# Shaping an antibody against NusG

NusG is a bacterial transcription antitermination protein, and the binder here is an antibody Fv.

The target sequence: MARQINTGERNWYAIHTYAGYEDNVARNLKQRIQSLAKEDKIFNVIVPKEKKIKIRGGKRETIEEKIYPGYVLVEMIVTDDSWYVVRNTPSVTGFIGAGTIPTPLSKEEVDSLMKRMGWSV

The starting design: VH: EVQLVESGGGLVKPGGSLKLSCAASGFTFSSYSMSWVRQTPEKRLEWVAMIQHNGDQKYYPDSVKGRFTISRDNAKNTLYLQMSSLRSEDTAMYYCARRDFLGQFEYWGQGTLVTVSS VL: DIQMTQSPASQSASLGESVTITCLASQTIYNALAWYQQKPGKSPQLLIYAASKLGDGVPSRFSGSGSGTKFSFKISSLQAEDFVSYYCQQGLNTLTTFGGGTKLEIK

Backbone model:
Amino acid sequence: MARQINTGERNWYAIHTYAGYEDNVARNLKQRIQSLAKEDKIFNVIVPKEKKIKIRGGKRETIEEKIYPGYVLVEMIVTDDSWYVVRNTPSVTGFIGAGTIPTPLSKEEVDSLMKRMGWSV
Amino acid sequence: EVQLVESGGGLVKPGGSLKLSCAASGFTFSSYSMSWVRQTPEKRLEWVAMIQHNGDQKYYPDSVKGRFTISRDNAKNTLYLQMSSLRSEDTAMYYCARRDFLGQFEYWGQGTLVTVSS
Amino acid sequence: DIQMTQSPASQSASLGESVTITCLASQTIYNALAWYQQKPGKSPQLLIYAASKLGDGVPSRFSGSGSGTKFSFKISSLQAEDFVSYYCQQGLNTLTTFGGGTKLEIK
Repeated sequence: MARQINTGERNWYAIHTYAGYEDNVARNLKQRIQSLAKEDKIFNVIVPKEKKIKIRGGKRETIEEKIYPGYVLVEMIVTDDSWYVVRNTPSVTGFIGAGTIPTPLSKEEVDSLMKRMGWSV
Repeated sequence: EVQLVESGGGLVKPGGSLKLSCAASGFTFSSYSMSWVRQTPEKRLEWVAMIQHNGDQKYYPDSVKGRFTISRDNAKNTLYLQMSSLRSEDTAMYYCARRDFLGQFEYWGQGTLVTVSS
Repeated sequence: DIQMTQSPASQSASLGESVTITCLASQTIYNALAWYQQKPGKSPQLLIYAASKLGDGVPSRFSGSGSGTKFSFKISSLQAEDFVSYYCQQGLNTLTTFGGGTKLEIK
């Protein structure tokens, strides 16, 4: 990366992971935040899921389905240090954004996501 | 409801200039990255510009770099595309589109037609 | 730049049949692929995101699959309104690229 923006603002960002590794990434990142003492910059890590009812073998089952497979959401203030902690978490392929600069989720994207997850998170 | 309304299209001679506008409503315009996407007479879709939510970063494909400038006025909820040194291959329907965090476009305007002809 | 190669350019089919449209990316885009429908005189409409997830209100006869560089879009049980154009689009980076499109025509 040639340059990174240090906004000082607390926003939600998307990171991409290898498919199927979302929960592992979230768990590992939460541990890294604690062990590297970055709780003042990285506040929440979620894998967006919603509850679905599925009929399997004639029975009703409630399942959780990933809303965005291959994505993990992180609430953070982006600095060189906090970016490095997130980016170097195993199975993270990168931040979603414009090339060298992470792009935050919009207010409507955050609100819509929270509504879809409701009490499922 | 989300609405995007383009205007400013028309007939222009090669080498000319034209400025397109896109009026946005029904969402927090200043929190979204925005793009211009054009559709040629051959029905090919071509992305031509993207601007971040705050206006700090702007991106263009090589085909228009140096000739097109995207801008936004977040106080007026308006996106712009300044086109100069226009060529016949720039003839297209120009769409304003809202970019989501997945890099996808759920909302498009109706388009404004630009014809570059001698 | 990531090149998106979509095939076929046109396809004829009958009502009730199934069709499959393919997009190939010049490098991995993981699952960062969208499919759009465009009706004549209208702007494109998002059908599928993240390669396989249906957008809200999209009929279940539409489906998508694939990851990496190869992606497929399928319409099962074609209805009259489905005989329009379809495009893939990579969403991995800011240098957005679309497939060349597929026009679906009724036999």

The site combines an aromatic and aliphatic patch around Y68, Y71 and L105 with a strand bearing H16, a loop running through T103, and a helix carrying the acidic E108 and E109. Antibody residues take the prefix H: (heavy) or L: (light), and target residues take none. Numbering is sequential along each chain and follows no antibody scheme.

Every structure and outcome below is computed, not measured. Each variant is built on and compared with the best design so far, called the template.

## 1. H:L102I/L:Y30I/L:G91H

H:L102, in CDR-H3, rests against Y68 and Y71. L:Y30, in CDR-L1, lies on H16, Y18 and T93, while L:G91 has no lasting contact. True or false: this variant would outperform the starting design?

True, in the prediction, and it becomes the template. Both isoleucines keep their predecessors' partners, L:H91 grazes Y71, and H:F101 now reaches L113. Compact branched side chains may fit these surfaces well, though the credit cannot be divided.

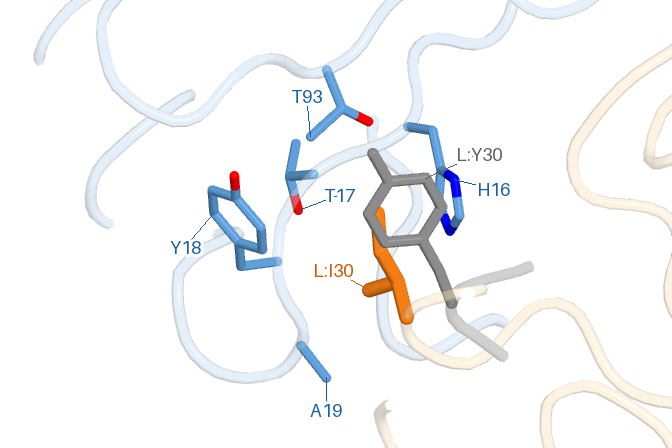
L:Y30I beside H16, Y18 and T93, with the old side chain gray, the new one orange and target residues blue. Throughout, dashed lines are the polar contacts of just the one model drawn; the description keeps to bonds found in a majority of the models.

## 2. L:I30N/L:Y49L/L:L92Y

L:I30 covers H16, Y18 and T93, and L:L92 brushes H16. The framework residue L:Y49 leans on Y68 and hydrogen-bonds to the I67 backbone. Do these substitutions tend to improve or spoil binding?

They are predicted to spoil it. L:Y92 settles on H16, but L:N30 keeps only a hydrogen bond to T93, and L:L49 loses touch with the target. The lost nonpolar cover and tyrosine hydroxyl probably outweigh the gains.

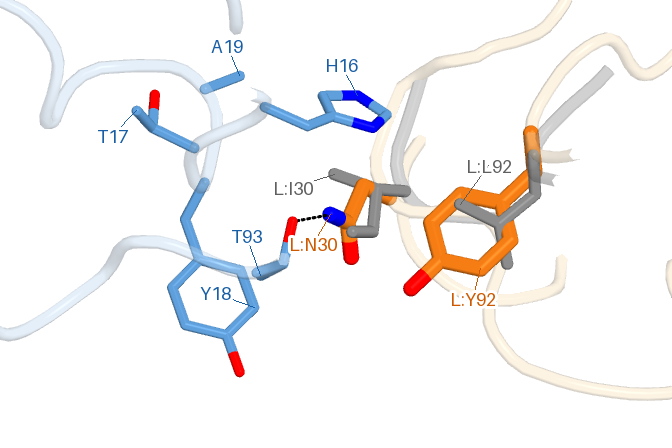
L:I30N and L:L92Y near H16, Y18 and T93.

## 3. H:F27Y/H:T28I/H:F101Y

In CDR-H1, H:F27 skims E108 and H:T28 hydrogen-bonds to it. H:F101 sits among A14, Y68, L105, E109 and L113, its backbone bonded to E109. The verdict?

Detrimental, as computed. H:Y27 makes no stable contact, and H:I28 merely rests on E108. H:Y101 adds L73 but gives up E109. Losing hydrogen bonds to the acidic helix may hurt, as may placing a hydroxyl among leucines.

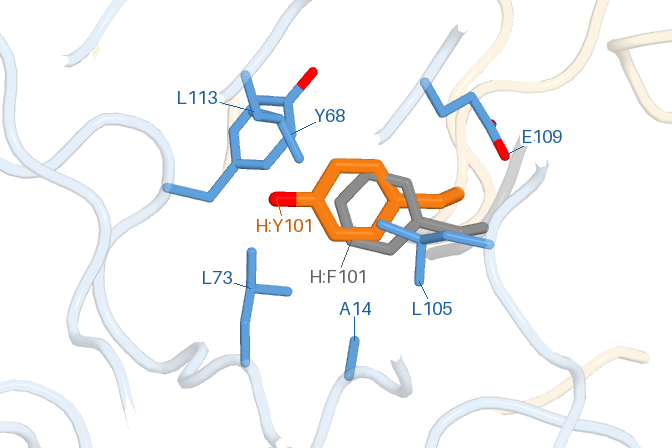
H:F101Y among A14, Y68, L73, L105, E109 and L113.

## 4. H:Y32R/H:F101V

H:Y32 hydrogen-bonds to S106 and E108 and lies against E109, which H:F101 also touches from its hydrophobic patch. What does this pair do to the strength of the complex?

It strengthens the modelled complex, and both substitutions enter the template. H:R32 forms a salt bridge with E109. The smaller H:V101 keeps Y68, L105 and E109 but no longer reaches A14 or L113, and H:T28 lets go of E108. A positive charge facing the acidic helix is a plausible source of the gain, though it is not tested alone.

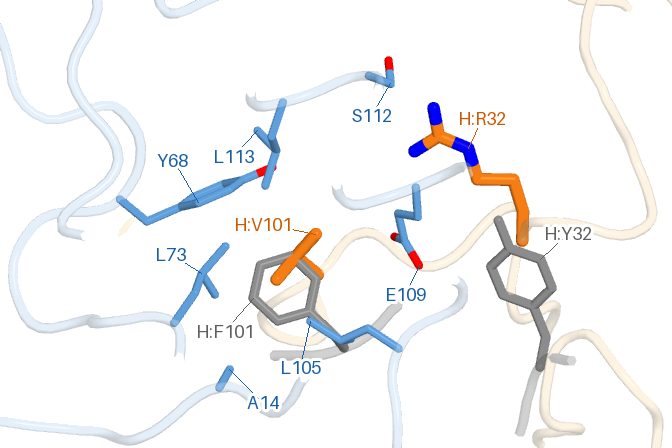
H:F101V and H:Y32R with Y68, L105, E109 and neighboring target residues.

## 5. H:D100L/L:I30V

H:D100 only grazes Y68 and E109, while L:I30 rests on H16, Y18 and T93. Could this variant take a tighter hold?

No, its predicted hold is much looser. L:V30 keeps the same partners and H:L100 still grazes E109, so the local contacts explain little. Elsewhere, H:Q57 loses its bond to T103 and L:K53 its salt bridge with E50. The aspartate may help shape CDR-H3.

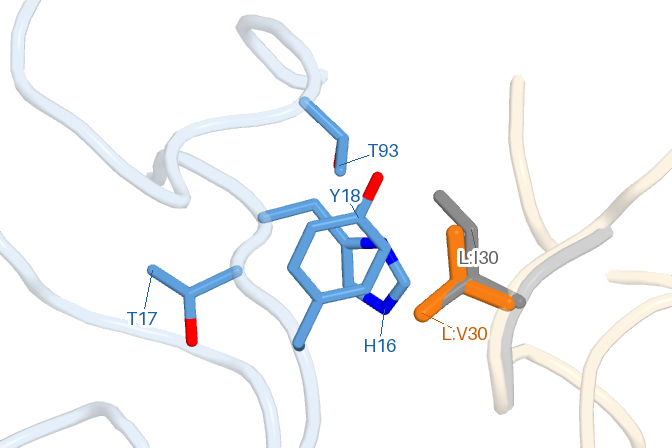
L:I30V against H16, T17, Y18 and T93.

## 6. H:Q57K/L:K53H

H:Q57, in CDR-H2, hydrogen-bonds to T103. L:K53, in CDR-L2, pairs with E50, touches E65 and P69, and bonds to the backbone of K66 and I67, though it sits near the positive R116. True or false: this variant would outperform the template?

False: it is predicted to underperform badly. H:K57 finds no steady partner, and L:H53 retains only P69. Histidine, shorter and mostly uncharged, seems a poor stand-in for a lysine that reaches both an acid and backbone carbonyls.

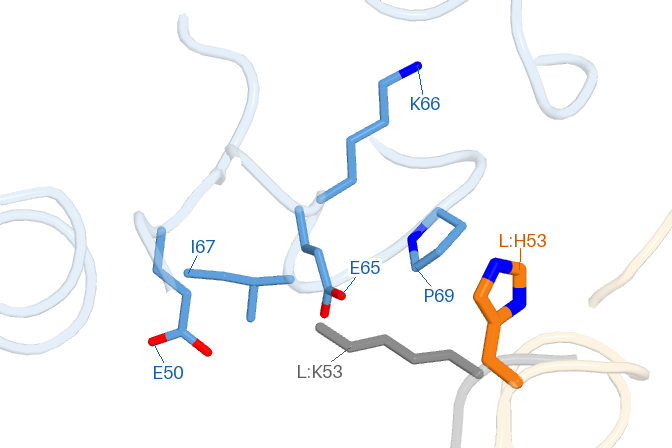
L:K53H beside E50, E65, K66, I67 and P69.

## 7. H:Q57K/L:I30G

Here the residues replaced are H:Q57, bonded to T103, and L:I30, lying on H16, Y18 and T93. Is binding improved or spoiled?

The prediction has it severely spoiled. Neither new residue holds onto the target. Glycine has no side chain to cover the H16 surface, and lysine again fails to replace the glutamine's hydrogen bond. Either loss could be responsible.

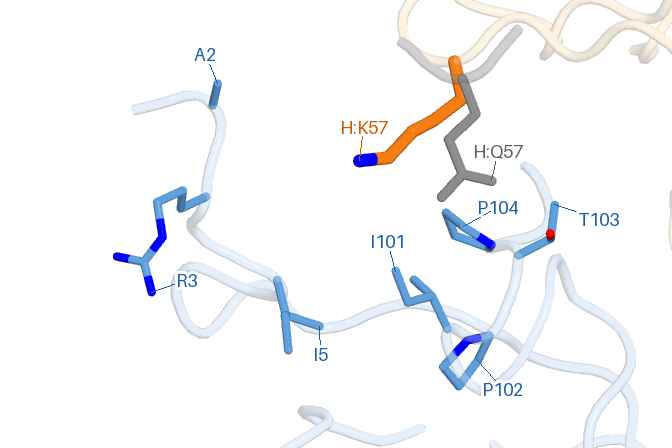
H:Q57K near I101, P102, T103 and P104.

## 8. L:A32T/L:T94I

Both positions make only glancing contact: L:A32 with H16 and Y71, and L:T94, in CDR-L3, with G97, A98 and T103. How is this pair judged?

Strongly detrimental, by computation. L:I94 presses on G97 and T103, and L:T32 just brushes Y71, while the H:Q57 bond to T103 and the L:K53 bridge to E50 disappear. Extra bulk may nudge the antibody away from these polar contacts.

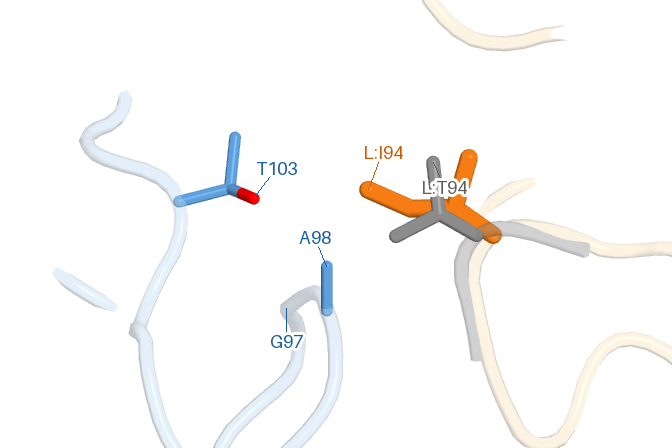
L:T94I next to G97, A98 and T103.

## 9. H:S31D/L:K53R

H:S31 touches E108 and bonds through its backbone to S106. L:K53 links E50 with the stretch from E65 to P69. What happens to the strength of the complex?

It is expected to weaken greatly. H:D31 keeps the backbone bond but puts a negative charge beside E108. L:R53 bridges to E65 in place of E50, keeping K66 and P69. Repulsion at the acidic helix is the likelier culprit, although arginine is not cleared.

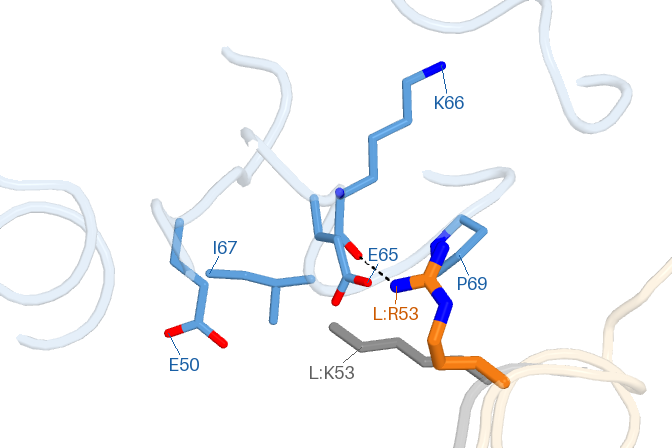
L:K53R with E50, E65, K66, I67 and P69.

## 10. H:I102P/L:I30G

H:I102 nestles against Y68, Y71 and I96, and L:I30 against H16, Y18 and T93. Could these substitutions tighten the grip?

No, the predicted grip is far looser. The variant has no reliable placement on the target, so no new contacts can be read. Proline could distort CDR-H3, while glycine strips away a nonpolar contact.

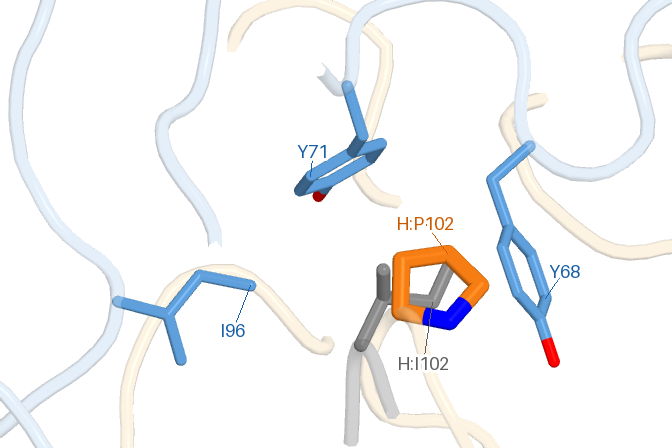
H:I102P near Y68, Y71 and I96, with the variant laid onto the template's pose.

## 11. H:K58N/H:I102M/L:N93L

H:K58 has no regular target partner, L:N93 skims G97, and H:I102 lies on Y68, Y71 and I96. True or false: this variant would beat the template?

False, and by a wide predicted margin. Its binding position is too uncertain to interpret. The long, flexible methionine may suit the tyrosines less than a branched residue does, but the other substitutions could also matter.

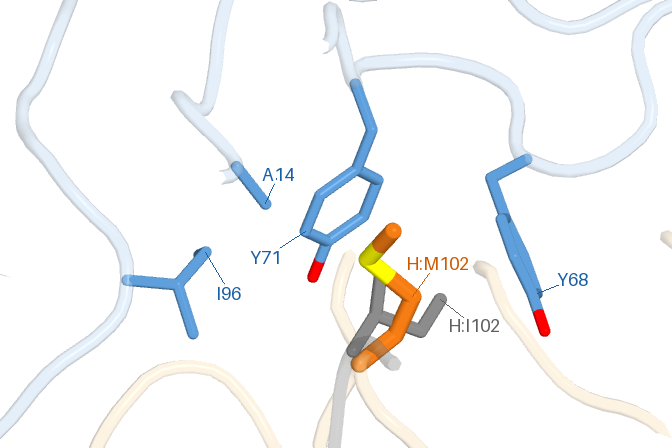
H:I102M with A14, Y68, Y71 and I96.

## 12. H:D56F/H:I102F

H:D56 brushes M1 and R3 at the target's N-terminus, while H:I102 occupies its place by Y68, Y71 and I96. Do phenylalanines here help or harm binding?

They are predicted to harm it greatly, and no trustworthy arrangement of the complex emerges. A ring may be too bulky at H:102, though the loss of aspartate from CDR-H2 may contribute.

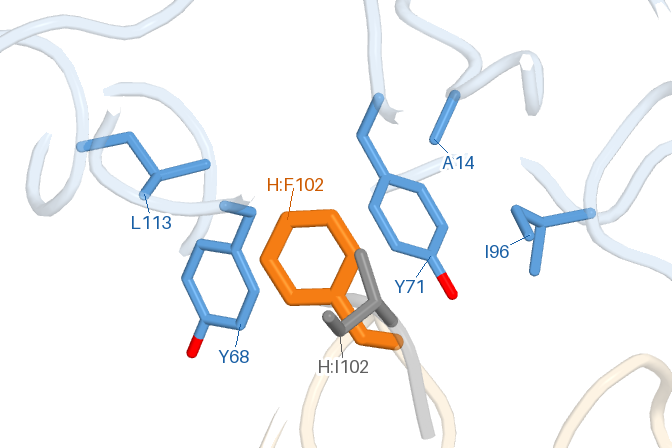
H:I102F with A14, Y68, Y71, I96 and L113.

## 13. H:S31I/L:A50H

H:S31 meets S106 and E108, and L:A50 sits against P69. What is the verdict on enlarging both?

Very detrimental, in the prediction. H:I31 keeps the serine's contacts, and L:H50 even adds a bond to the I67 backbone. However, L:N31 loses its bond to H16, H:Q57 its bond to T103, and L:K53 its bridge to E50. Crowding may shift the surrounding loops.

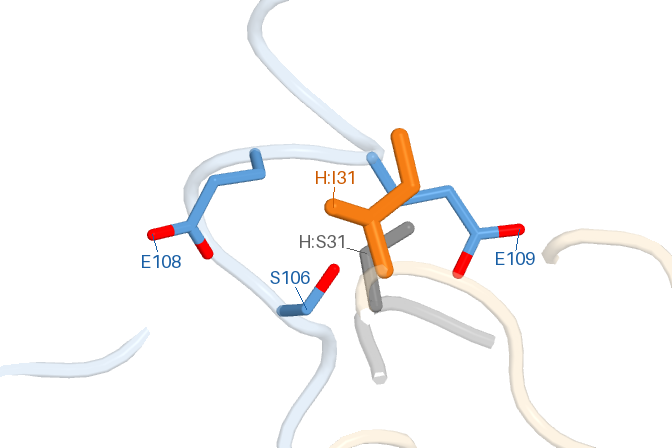
H:S31I beside S106, E108 and E109.

## 14. H:Q52G/H:I102V/L:I29E

H:Q52 rests on P104, H:I102 on Y68, Y71 and I96, and L:I29 lightly on H16. How does the strength of the complex respond?

It falls, as modelled. H:G52 only skims T103, and H:V102 keeps the tyrosines but not I96. L:E29 grazes Y18, while its neighbor L:I30 comes off H16 and Y18. A charge at a normally inward-facing position may unsettle CDR-L1.

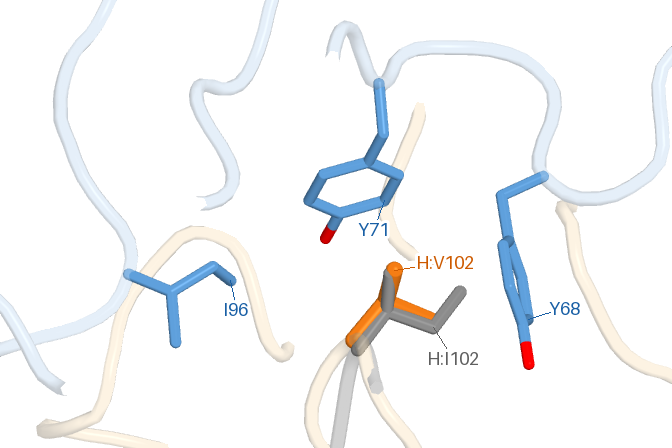
H:I102V against Y68, Y71 and I96.

## 15. H:Q52L/H:V101F

H:Q52 lies against P104, and H:V101 against Y68, L105 and E109. Could this pair give a tighter hold?

Yes, the predicted hold is tighter, and the variant becomes the template. H:L52 offers P104 a nonpolar partner. H:F101 spreads across A14, Y68, L73, L105 and L113, and L:Y49 engages I67 and Y68. Fuller hydrophobic burial probably helps, which suggests that the valine was not behind the gain in variant 4.

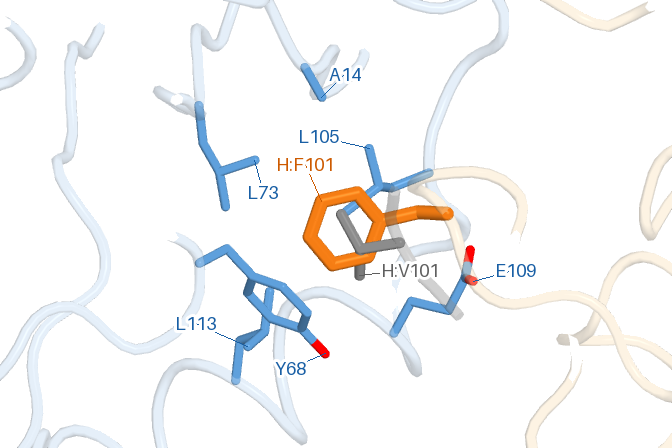
H:V101F among A14, Y68, L73, L105, E109 and L113.

## What the predictions favor

Variant 15 is the best design overall, with a confidently modelled interface and much better predicted binding than the start. It carries H:Y32R/H:Q52L/H:L102I/L:Y30I/L:G91H, with H:F101 restored.

Its sequence: VH: EVQLVESGGGLVKPGGSLKLSCAASGFTFSSRSMSWVRQTPEKRLEWVAMILHNGDQKYYPDSVKGRFTISRDNAKNTLYLQMSSLRSEDTAMYYCARRDFIGQFEYWGQGTLVTVSS VL: DIQMTQSPASQSASLGESVTITCLASQTIINALAWYQQKPGKSPQLLIYAASKLGDGVPSRFSGSGSGTKFSFKISSLQAEDFVSYYCQQHLNTLTTFGGGTKLEIK

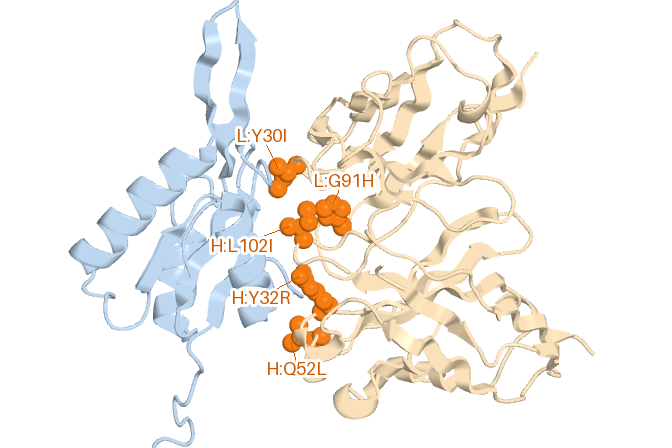
The final complex, with the target pale blue, the binder pale orange and side chains that differ from the start as orange spheres.

Since substitutions always come in groups, single-position preferences are inferences. The predictions favor a hydrophobic center: phenylalanine at H:101 for the patch around L105, and a medium, branched side chain at H:102 against Y68 and Y71. On the flanks, they favor isoleucine at L:30 over H16 and Y18, and leucine at H:52 on P104.

Polar contacts ring this core. Arginine at H:32 suits the acidic helix, although it finally rests on E109 without the salt bridge. H:Q57 bonds to T103, L:N31 to H16, and L:Y49 to the I67 backbone, while L:K53 pairs with E65 and bonds to the K66 backbone.

The predictions argue against negative charge beside E108, glycine or asparagine at L:30, and proline, methionine or phenylalanine at H:102. They also counsel against replacing H:D100 with leucine or adding bulk at snug positions such as H:31, L:32, L:50 and L:94, where a new contact can come at the cost of established ones.